Q: The target is a RodZ-like C-terminal domain protein from an unclassified Candidatus Rokubacteria bacterium, and the binder is a nanobody.

Target: MAAVTSPYHLVARVSEPTWIRVRTEDGRLSEETIPAGQVREWVSNGPFVLTIGNAGGVSFELNGRVLPALGPSGAVISRLVLPPQQ

Starting nanobody: QVQLQESGGGLVQAGGSLRLSCAASGRTSSIFATGWFRQAPGKEREFVTAIIYDDDSTNYADSVKGRFTISRDNAKNTAYLQMNSLKPEDTAVYYCAGYVWDEDSPNPFRIYWGQGTQVTVSS

Structure prediction before any mutation:
């Protein structure tokens, strides 16, 4: 499988109710509290900036590659940039 | 390749404090977050805390909030876990995890783990 390249396809698979904010590099913004069992997708030519209200209630994939969990249920991640810069 | 080395574990009485260190070497610029996990006998490894390097934001498991603090020193490629007000239920092997993004790899998201350091809290 090739390395992740633009355009970026971000998928969120929600297992517990989770508030998610997604900002694209061009300034588009999506905010939603997503019910358990739902899936959301975003596409961007640049990195995503995420805020996650329930880190343990959601699994992210970037171009099919699963992001390891960065917190348990109820944990807030205030800023996560995908793909990470540097 | 990233290598992680924990230190600072040991035996301590309840109410005491310890500071764990996680020194990273190798391709340390590819690390975007560091986490601490722990595993007690007969239990699965559980999340304790993480720090995200972009803005140094942190998150904590409920069981350690207010007692444990994660920090890092970027110049030394080292993350720390300050553990205060220790309880017998904090007894575990503590592992640091380096979250790596390597865009040149077919599997660009990786976690590298240290060897673990034992923390034992006696009453």
């Amino acid at each position: 499988m090739a390395a992740v390249t633009s355009p970026y396809h971000l998928v969120a698979r929600v297992s517990e109710p989770t508030w998610i904010r997604v900002r694209t590099e061009d300034g588009r913004l999506s905010e939603e509290t997503i019910p358990a069992g739902q899936v959301r997708e975003w596409v961007s030519n640049g990195p995503f900036v995420l805020t996650i209200g329930n880190a343990g209630g959601v699994s992210f994939e970037l171009n099919g590659r699963v992001l390891p969990a960065l917190g348990p249920s109820g944990a807030v991640i205030s800023r996560l940039v995908l793909p990470p810069q540097q | 390749q990233v290598q992680l080395q924990e230190s600072g574990g040991g035996l301590v009485q309840a109410g005491g404090s310890l500071r764990l260190s996680c020194a990273a070497s190798g391709r340390t610029s590819s690390i975007f977050a560091t986490g601490w996990f722990r595993q007690a006998p007969g239990k699965e490894r559980e999340f304790v805390t993480a720090i995200i390097y972009d803005d140094d934001s942190t998150n904590y498991a409920d069981s350690v909030k207010g007692r444990f603090t994660i920090s890092r020193d970027n110049a030394k490629n080292t993350a720390y876990l300050q553990m205060n007000s220790l309880k017998p239920e904090d007894t575990a092997v503590y592992y640091c995890a380096g979250y790596v993004w390597d865009e040149d790899s077919p599997n660009p998201f990786r976690i590298y783990w240290g060897q673990g350091t034992q923390v034992t809290v006696s009453s």

How does the starting design sit?

A: All structures and binding effects here are computed, not measured. Numbering runs sequentially along each chain, without an antibody scheme.

The nanobody covers a largely nonpolar surface of loops and short strands. Its CDR3 lies across the target's Arg65 to Leu70 stretch and reaches Val4, Leu82, Pro83 and Pro84. CDR1 meets Leu80 and Pro84, CDR2 meets Arg79 to Val81, and the binder's framework Phe47 rests on the target's Leu70, Gly71 and Pro72. Each variant is compared with the parent, the best design so far.

Q: The binder's Ser57, in CDR2, grazes the target's Ser78 and Arg79. Is Ser57Tyr predicted to be harmful or helpful to the complex?

A: Very harmful. The variant has no reliable placement on the target. A large ring may not fit where serine only just reaches the surface.

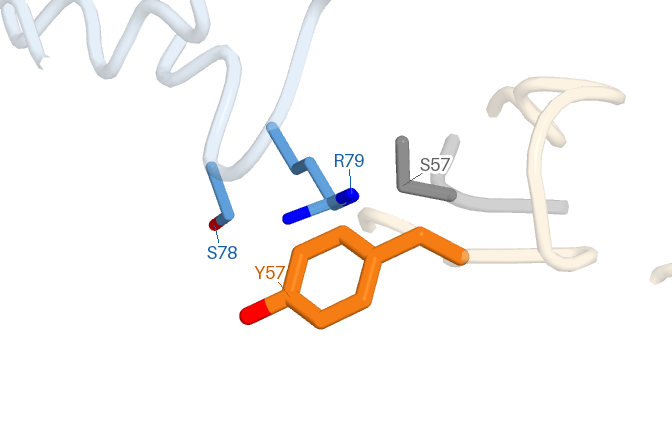
Ser57Tyr beside Ser78 and Arg79, with the old side chain gray, the new one orange and target residues blue. Only one of the repeated predictions is pictured each time, with dashes for its possible hydrogen bonds; the text goes by what most predictions agree on, which may be fewer bonds.

Q: Pro106, in CDR3, brushes the target's Met1, Ala2 and Arg65. Tell me what Pro106Gly does to predicted affinity.

A: It lowers it. Glycine keeps only a faint contact with Arg65. Proline restricts the backbone, so it may help hold CDR3 in shape.

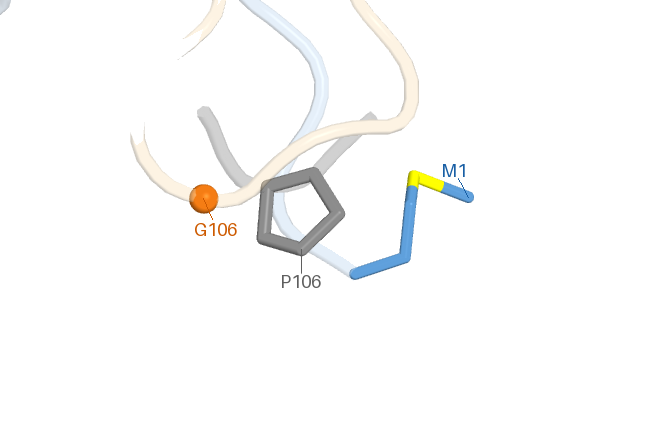
Pro106Gly near the target's Met1.

Q: Phe109, in CDR3, nestles among the target's Arg65, Val66, Leu67, Pro68, Leu82 and Pro84. Would you expect Phe109Gly to loosen the hold?

A: Yes, it is predicted to loosen greatly, and no dependable pose emerges. Removing the ring probably leaves a mostly hydrophobic pocket empty.

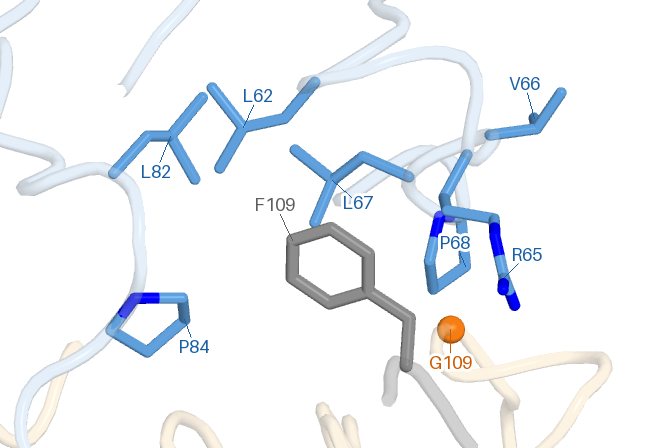
Phe109Gly with the target's Leu62, Arg65 to Pro68, Leu82 and Pro84.

Q: Asp54, in CDR2, forms a salt bridge with the target's Arg79 and touches Val81. Does Asp54Tyr impair predicted binding?

A: Yes, severely. Tyrosine lies against both residues but has no negative charge to pair with arginine, and that loss likely outweighs the packing it offers.

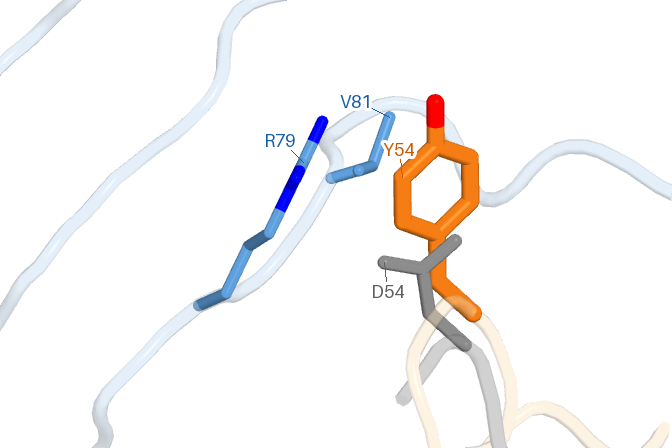
Asp54Tyr with the target's Arg79 and Val81.

Q: Ala50, in CDR2, only just reaches the target's Leu70. Is Ala50Trp expected to harm or help?

A: To harm, by a wide margin. The modelled complex becomes uncertain. Tryptophan is probably too bulky for the space beside Leu70.

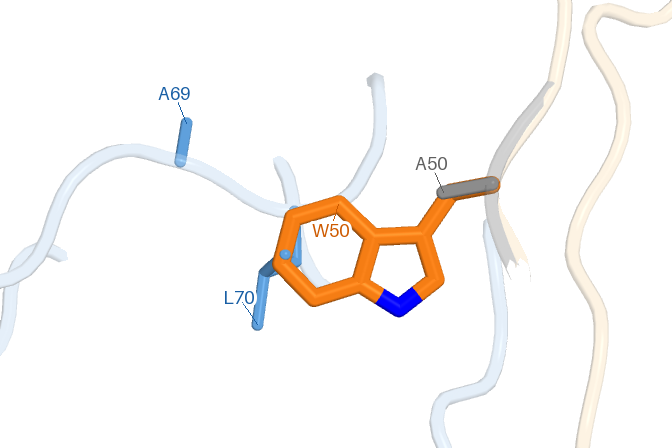
Ala50Trp, laid onto the parent's pose, with the target's Ala69 and Leu70.

Q: Phe32, in CDR1, rests against the target's Leu80 and Pro84. What does Phe32Ile do to computed affinity?

A: It lowers it sharply, leaving no trustworthy pose. Isoleucine is still hydrophobic, so the site seems to need the ring's reach or flat shape too.

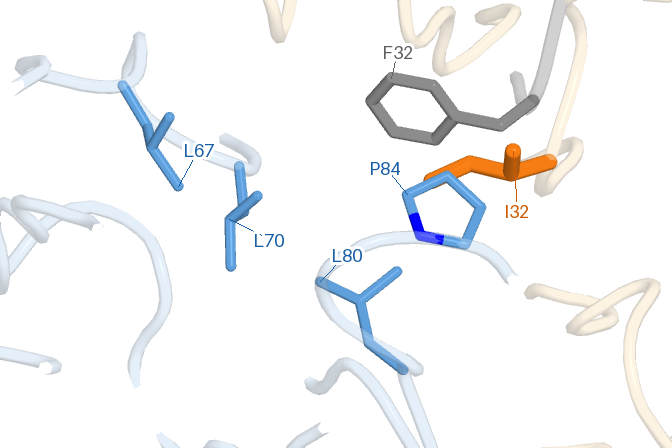
Phe32Ile with the target's Leu67, Leu70, Leu80 and Pro84.

Q: Tyr99, in CDR3, touches the target's Ala69 and Leu70 and hydrogen-bonds to the Ala69 backbone. Would you expect Tyr99Lys to loosen the hold?

A: Yes, the predicted hold is far looser, with no settled placement. A flexible, charged chain probably substitutes poorly for a ring on this nonpolar loop.

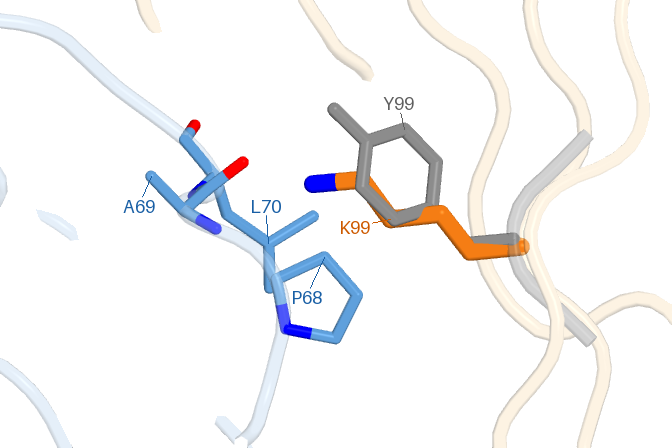
Tyr99Lys, laid onto the parent's pose, with the target's Pro68, Ala69 and Leu70.

Q: Ile52, in CDR2, leans on the target's Leu80. Does Ile52Trp impair modelled binding?

A: Yes, badly, and the variant cannot be positioned with confidence. Both side chains are hydrophobic, so the likely problem is tryptophan's bulk.

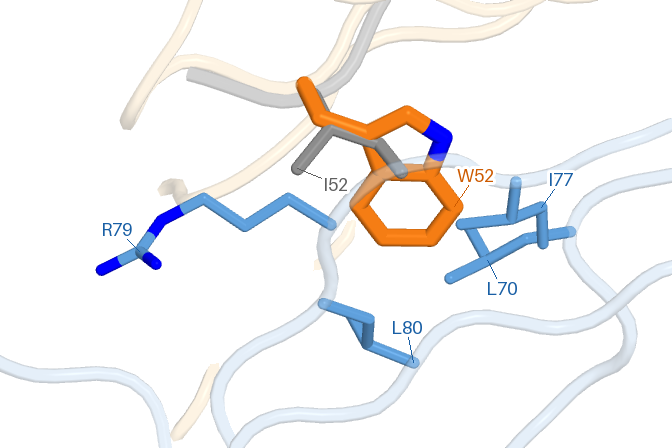
Ile52Trp, laid onto the parent's pose, with the target's Leu70, Ile77, Arg79 and Leu80.

Q: Back to Asp54, which pairs with the target's Arg79 and touches Val81. Is Asp54Met harmful or helpful in the prediction?

A: Harmful, though less so than tyrosine. Methionine contacts Val81 and Gln85, but the salt bridge goes, and the binder's Asp55 also loses Arg79. The charge pair may help keep this part of CDR2 in place.

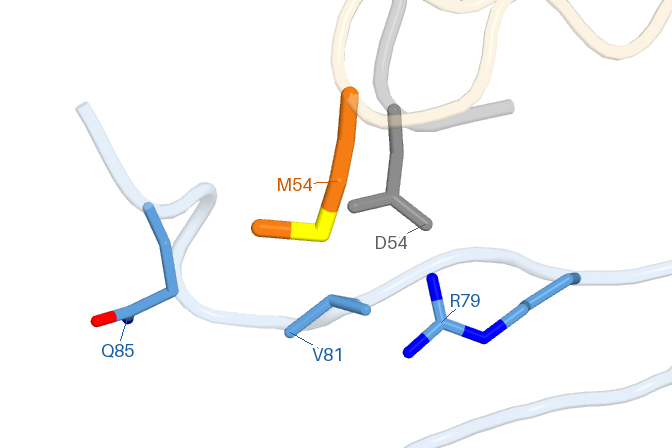
Asp54Met with the target's Arg79, Val81 and Gln85.

Q: Tell me what Asp54Ser, at that same contact with Arg79 and Val81, does to predicted affinity.

A: It lowers it. Serine only skims the two residues. Aromatic, flexible and small polar replacements all fall short, which points to the missing charge as the shared cause.

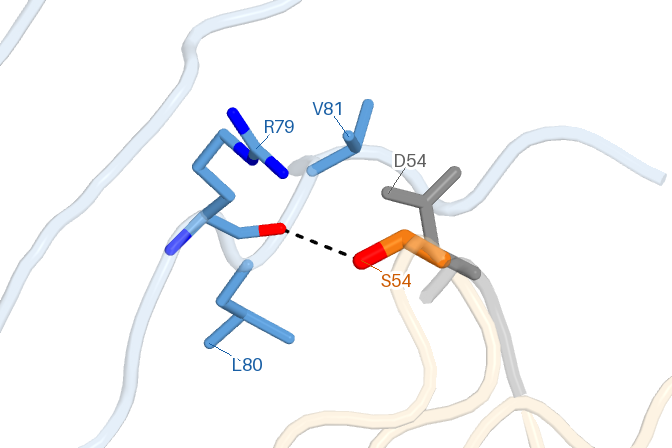
Asp54Ser with the target's Arg79, Leu80 and Val81.

Q: Would you expect Phe32Glu, replacing the ring that meets the target's Leu80 and Pro84, to loosen the hold?

A: Yes, I would expect it to loosen drastically; no credible pose is found. Like isoleucine, glutamate lacks the ring, and it presumably pays extra for bringing a charge onto a nonpolar patch.

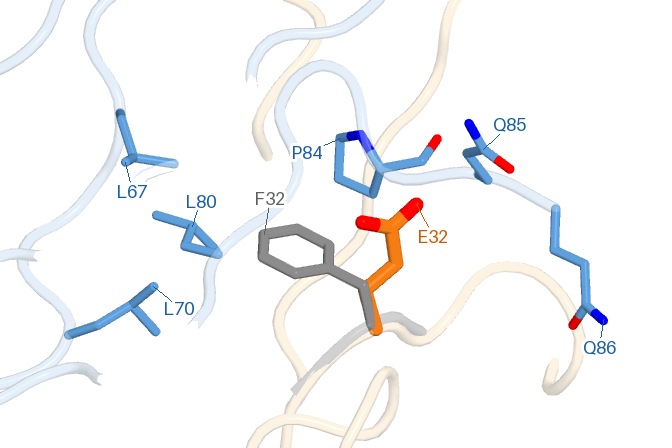
Phe32Glu, laid onto the parent's pose, with the target's Leu67, Leu70, Leu80 and Pro84 to Gln86.

Q: Does Tyr99Ile, at the contact with the target's Ala69 and Leu70, impair predicted binding?

A: Yes, heavily, and the arrangement is again uncertain. Hydrophobic character alone appears insufficient. Neither isoleucine nor lysine separates the value of tyrosine's ring from that of its hydrogen bond.

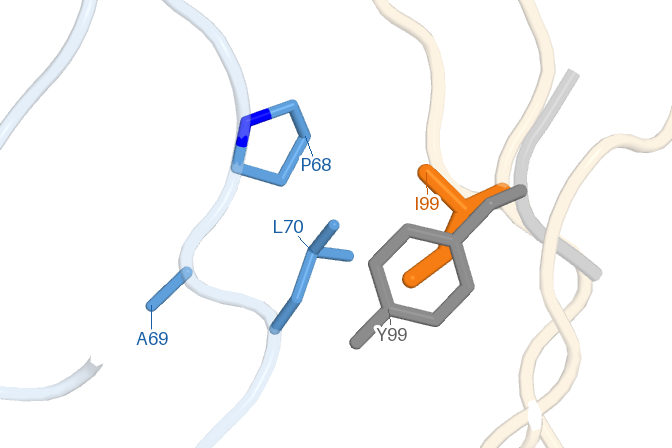
Tyr99Ile with the target's Pro68, Ala69 and Leu70.

Q: Phe109 sits between the target's Arg65 to Pro68 stretch and Leu82 and Pro84. Is Phe109Val computed to be harmful or helpful?

A: Very harmful, with no reliable pose. Valine is probably too short to span the pocket.

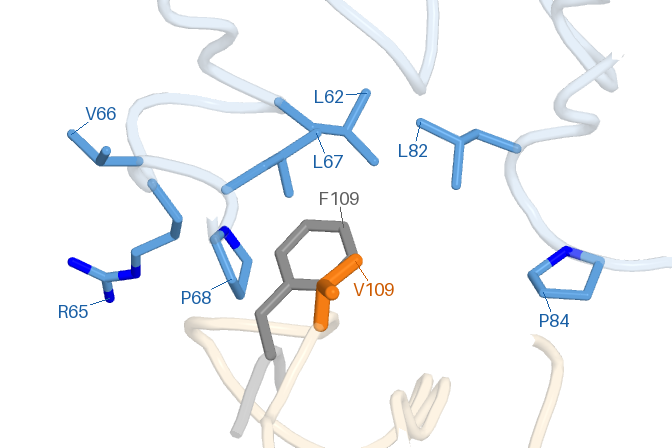
Phe109Val with the target's Leu62, Arg65 to Pro68, Leu82 and Pro84.

Q: Return to Ala50 and its faint contact with the target's Leu70. What does Ala50Val do to predicted affinity?

A: It raises it, and this variant becomes the parent. Valine itself still only grazes Leu70, but the binder's Phe32 now rests against that leucine. A modest gain in size may settle the neighboring side chains, where tryptophan would crowd them.

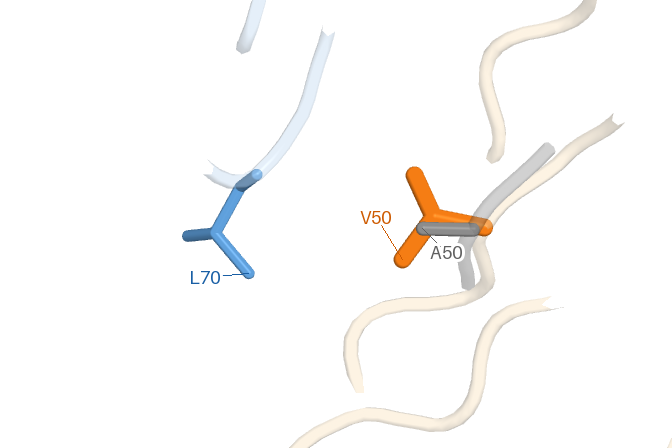
Ala50Val beside the target's Leu70.

Q: Asp55, in CDR2, lies against the target's Arg79. Would you expect Asp55Met to loosen the new parent's hold?

A: Yes, it loosens in the prediction. Methionine still lies against Arg79, so the contacts do not explain the drop. A negative charge near the arginine may help even without a salt bridge.

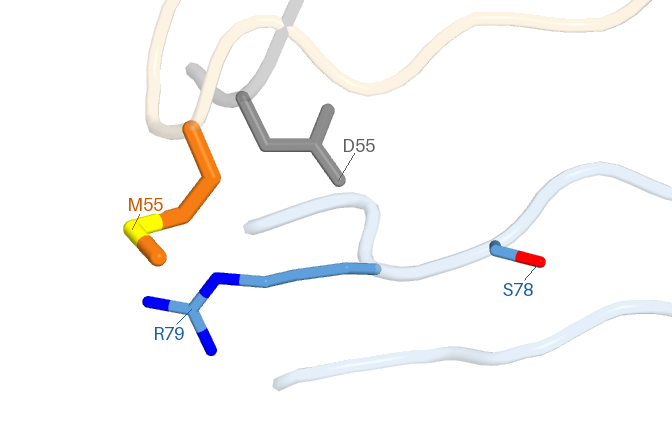
Asp55Met with the target's Ser78 and Arg79.

Q: Trp101, in CDR3, contacts the target's Val4, Pro83 and Pro84. Does Trp101Phe impair predicted binding?

A: No, it improves it, and the mutation joins Ala50Val in the parent. Phenylalanine keeps those contacts and adds a hydrogen bond to the target's Gln86 involving the backbone. The binder's Pro108 also gains contact with Ala3 and Val4. The smaller ring may let CDR3 settle closer.

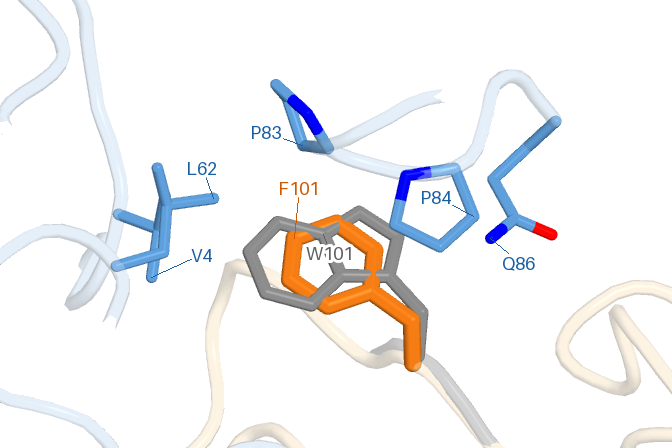
Trp101Phe with the target's Val4, Leu62, Pro83, Pro84 and Gln86.

Q: In this parent, Phe109 touches the target's Leu62 as well as Arg65 to Pro68, Leu82 and Pro84. Is Phe109Met predicted to harm or help?

A: To harm greatly, with no convincing placement. Methionine is hydrophobic and fairly long, yet it fares poorly like valine and glycine. The pocket seems to want a broad, rigid ring.

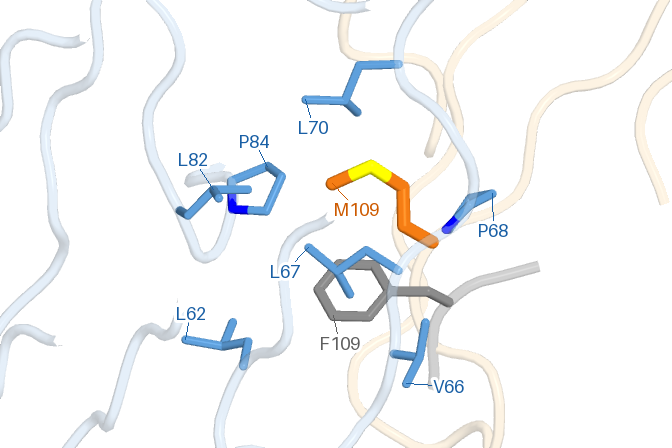
Phe109Met with the target's Leu62, Val66, Leu67, Pro68, Leu70, Leu82 and Pro84.

Q: Phe101 touches the target's Val4, Pro83 and Pro84 and hydrogen-bonds to Gln86. Tell me what Phe101Ser does to modelled affinity.

A: It lowers it steeply. Serine keeps only Pro84. The binder's Pro108 also loses Val4, and its Phe109 loses Leu82. So smaller is not simply better here: a ring appears to support the surrounding CDR3 contacts.

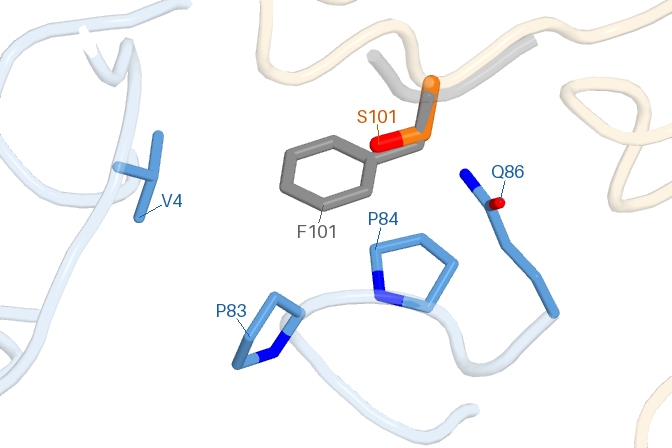
Phe101Ser with the target's Val4, Pro83, Pro84 and Gln86.

Q: Asp104, in CDR3, lightly touches the target's Met1 and Ala2. Would you expect Asp104Leu to loosen the hold?

A: No, the predicted hold is about unchanged, and the mutation is not kept. Leucine rests against Ala2, but contact with a probably flexible chain end may be worth little.

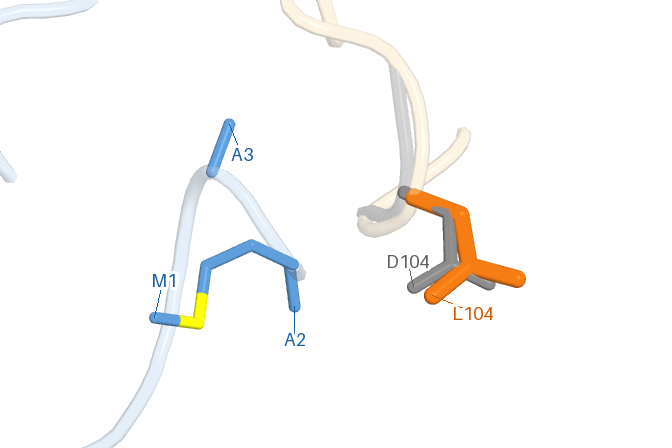
Asp104Leu with the target's Met1, Ala2 and Ala3.

Q: Which design comes out best overall?

A: The one carrying Ala50Val/Trp101Phe. It is predicted to bind far better than the start, and its interface is modelled with confidence.

Final nanobody: QVQLQESGGGLVQAGGSLRLSCAASGRTSSIFATGWFRQAPGKEREFVTVIIYDDDSTNYADSVKGRFTISRDNAKNTAYLQMNSLKPEDTAVYYCAGYVFDEDSPNPFRIYWGQGTQVTVSS

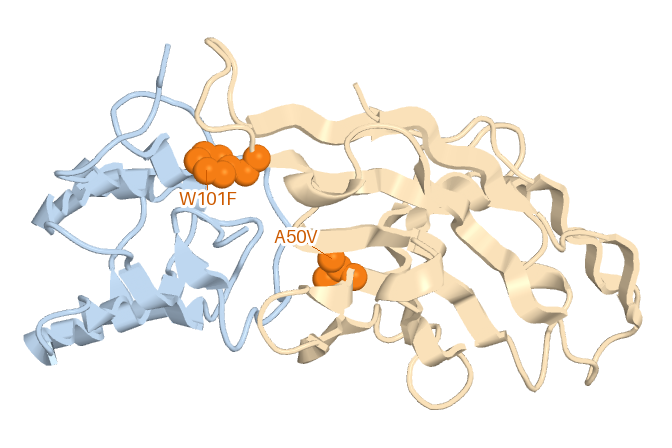
The whole final complex, with the target pale blue, the binder pale orange and the side chains that differ from the start as orange spheres.

Q: What does this target want from a binder?

A: The predictions favor aromatic rings on its nonpolar surface. In the final design, the binder's Phe109 fills the pocket formed by the target's Leu62, Arg65 to Pro68, Leu82 and Pro84. Phe32 spans Leu70, Leu80 and Pro84, Tyr99 lies on Pro68 and Leu70, and Phe101 covers Val4, Pro83 and Pro84. Every nonaromatic replacement tried at these binder positions is very costly, and at 101 phenylalanine is preferred to tryptophan.

They also favor negative charge near the target's Arg79, with the binder's Asp54 making the salt bridge and Asp55 alongside. Binder position 50 does best with a modest hydrophobic side chain, valine, and 106 prefers proline to glycine, while 104 accepts aspartate or leucine.

The changes to avoid, by these predictions, are removing the rings, neutralizing Asp54 or Asp55, and putting bulky aromatics at binder positions 50, 52, 54 or 57.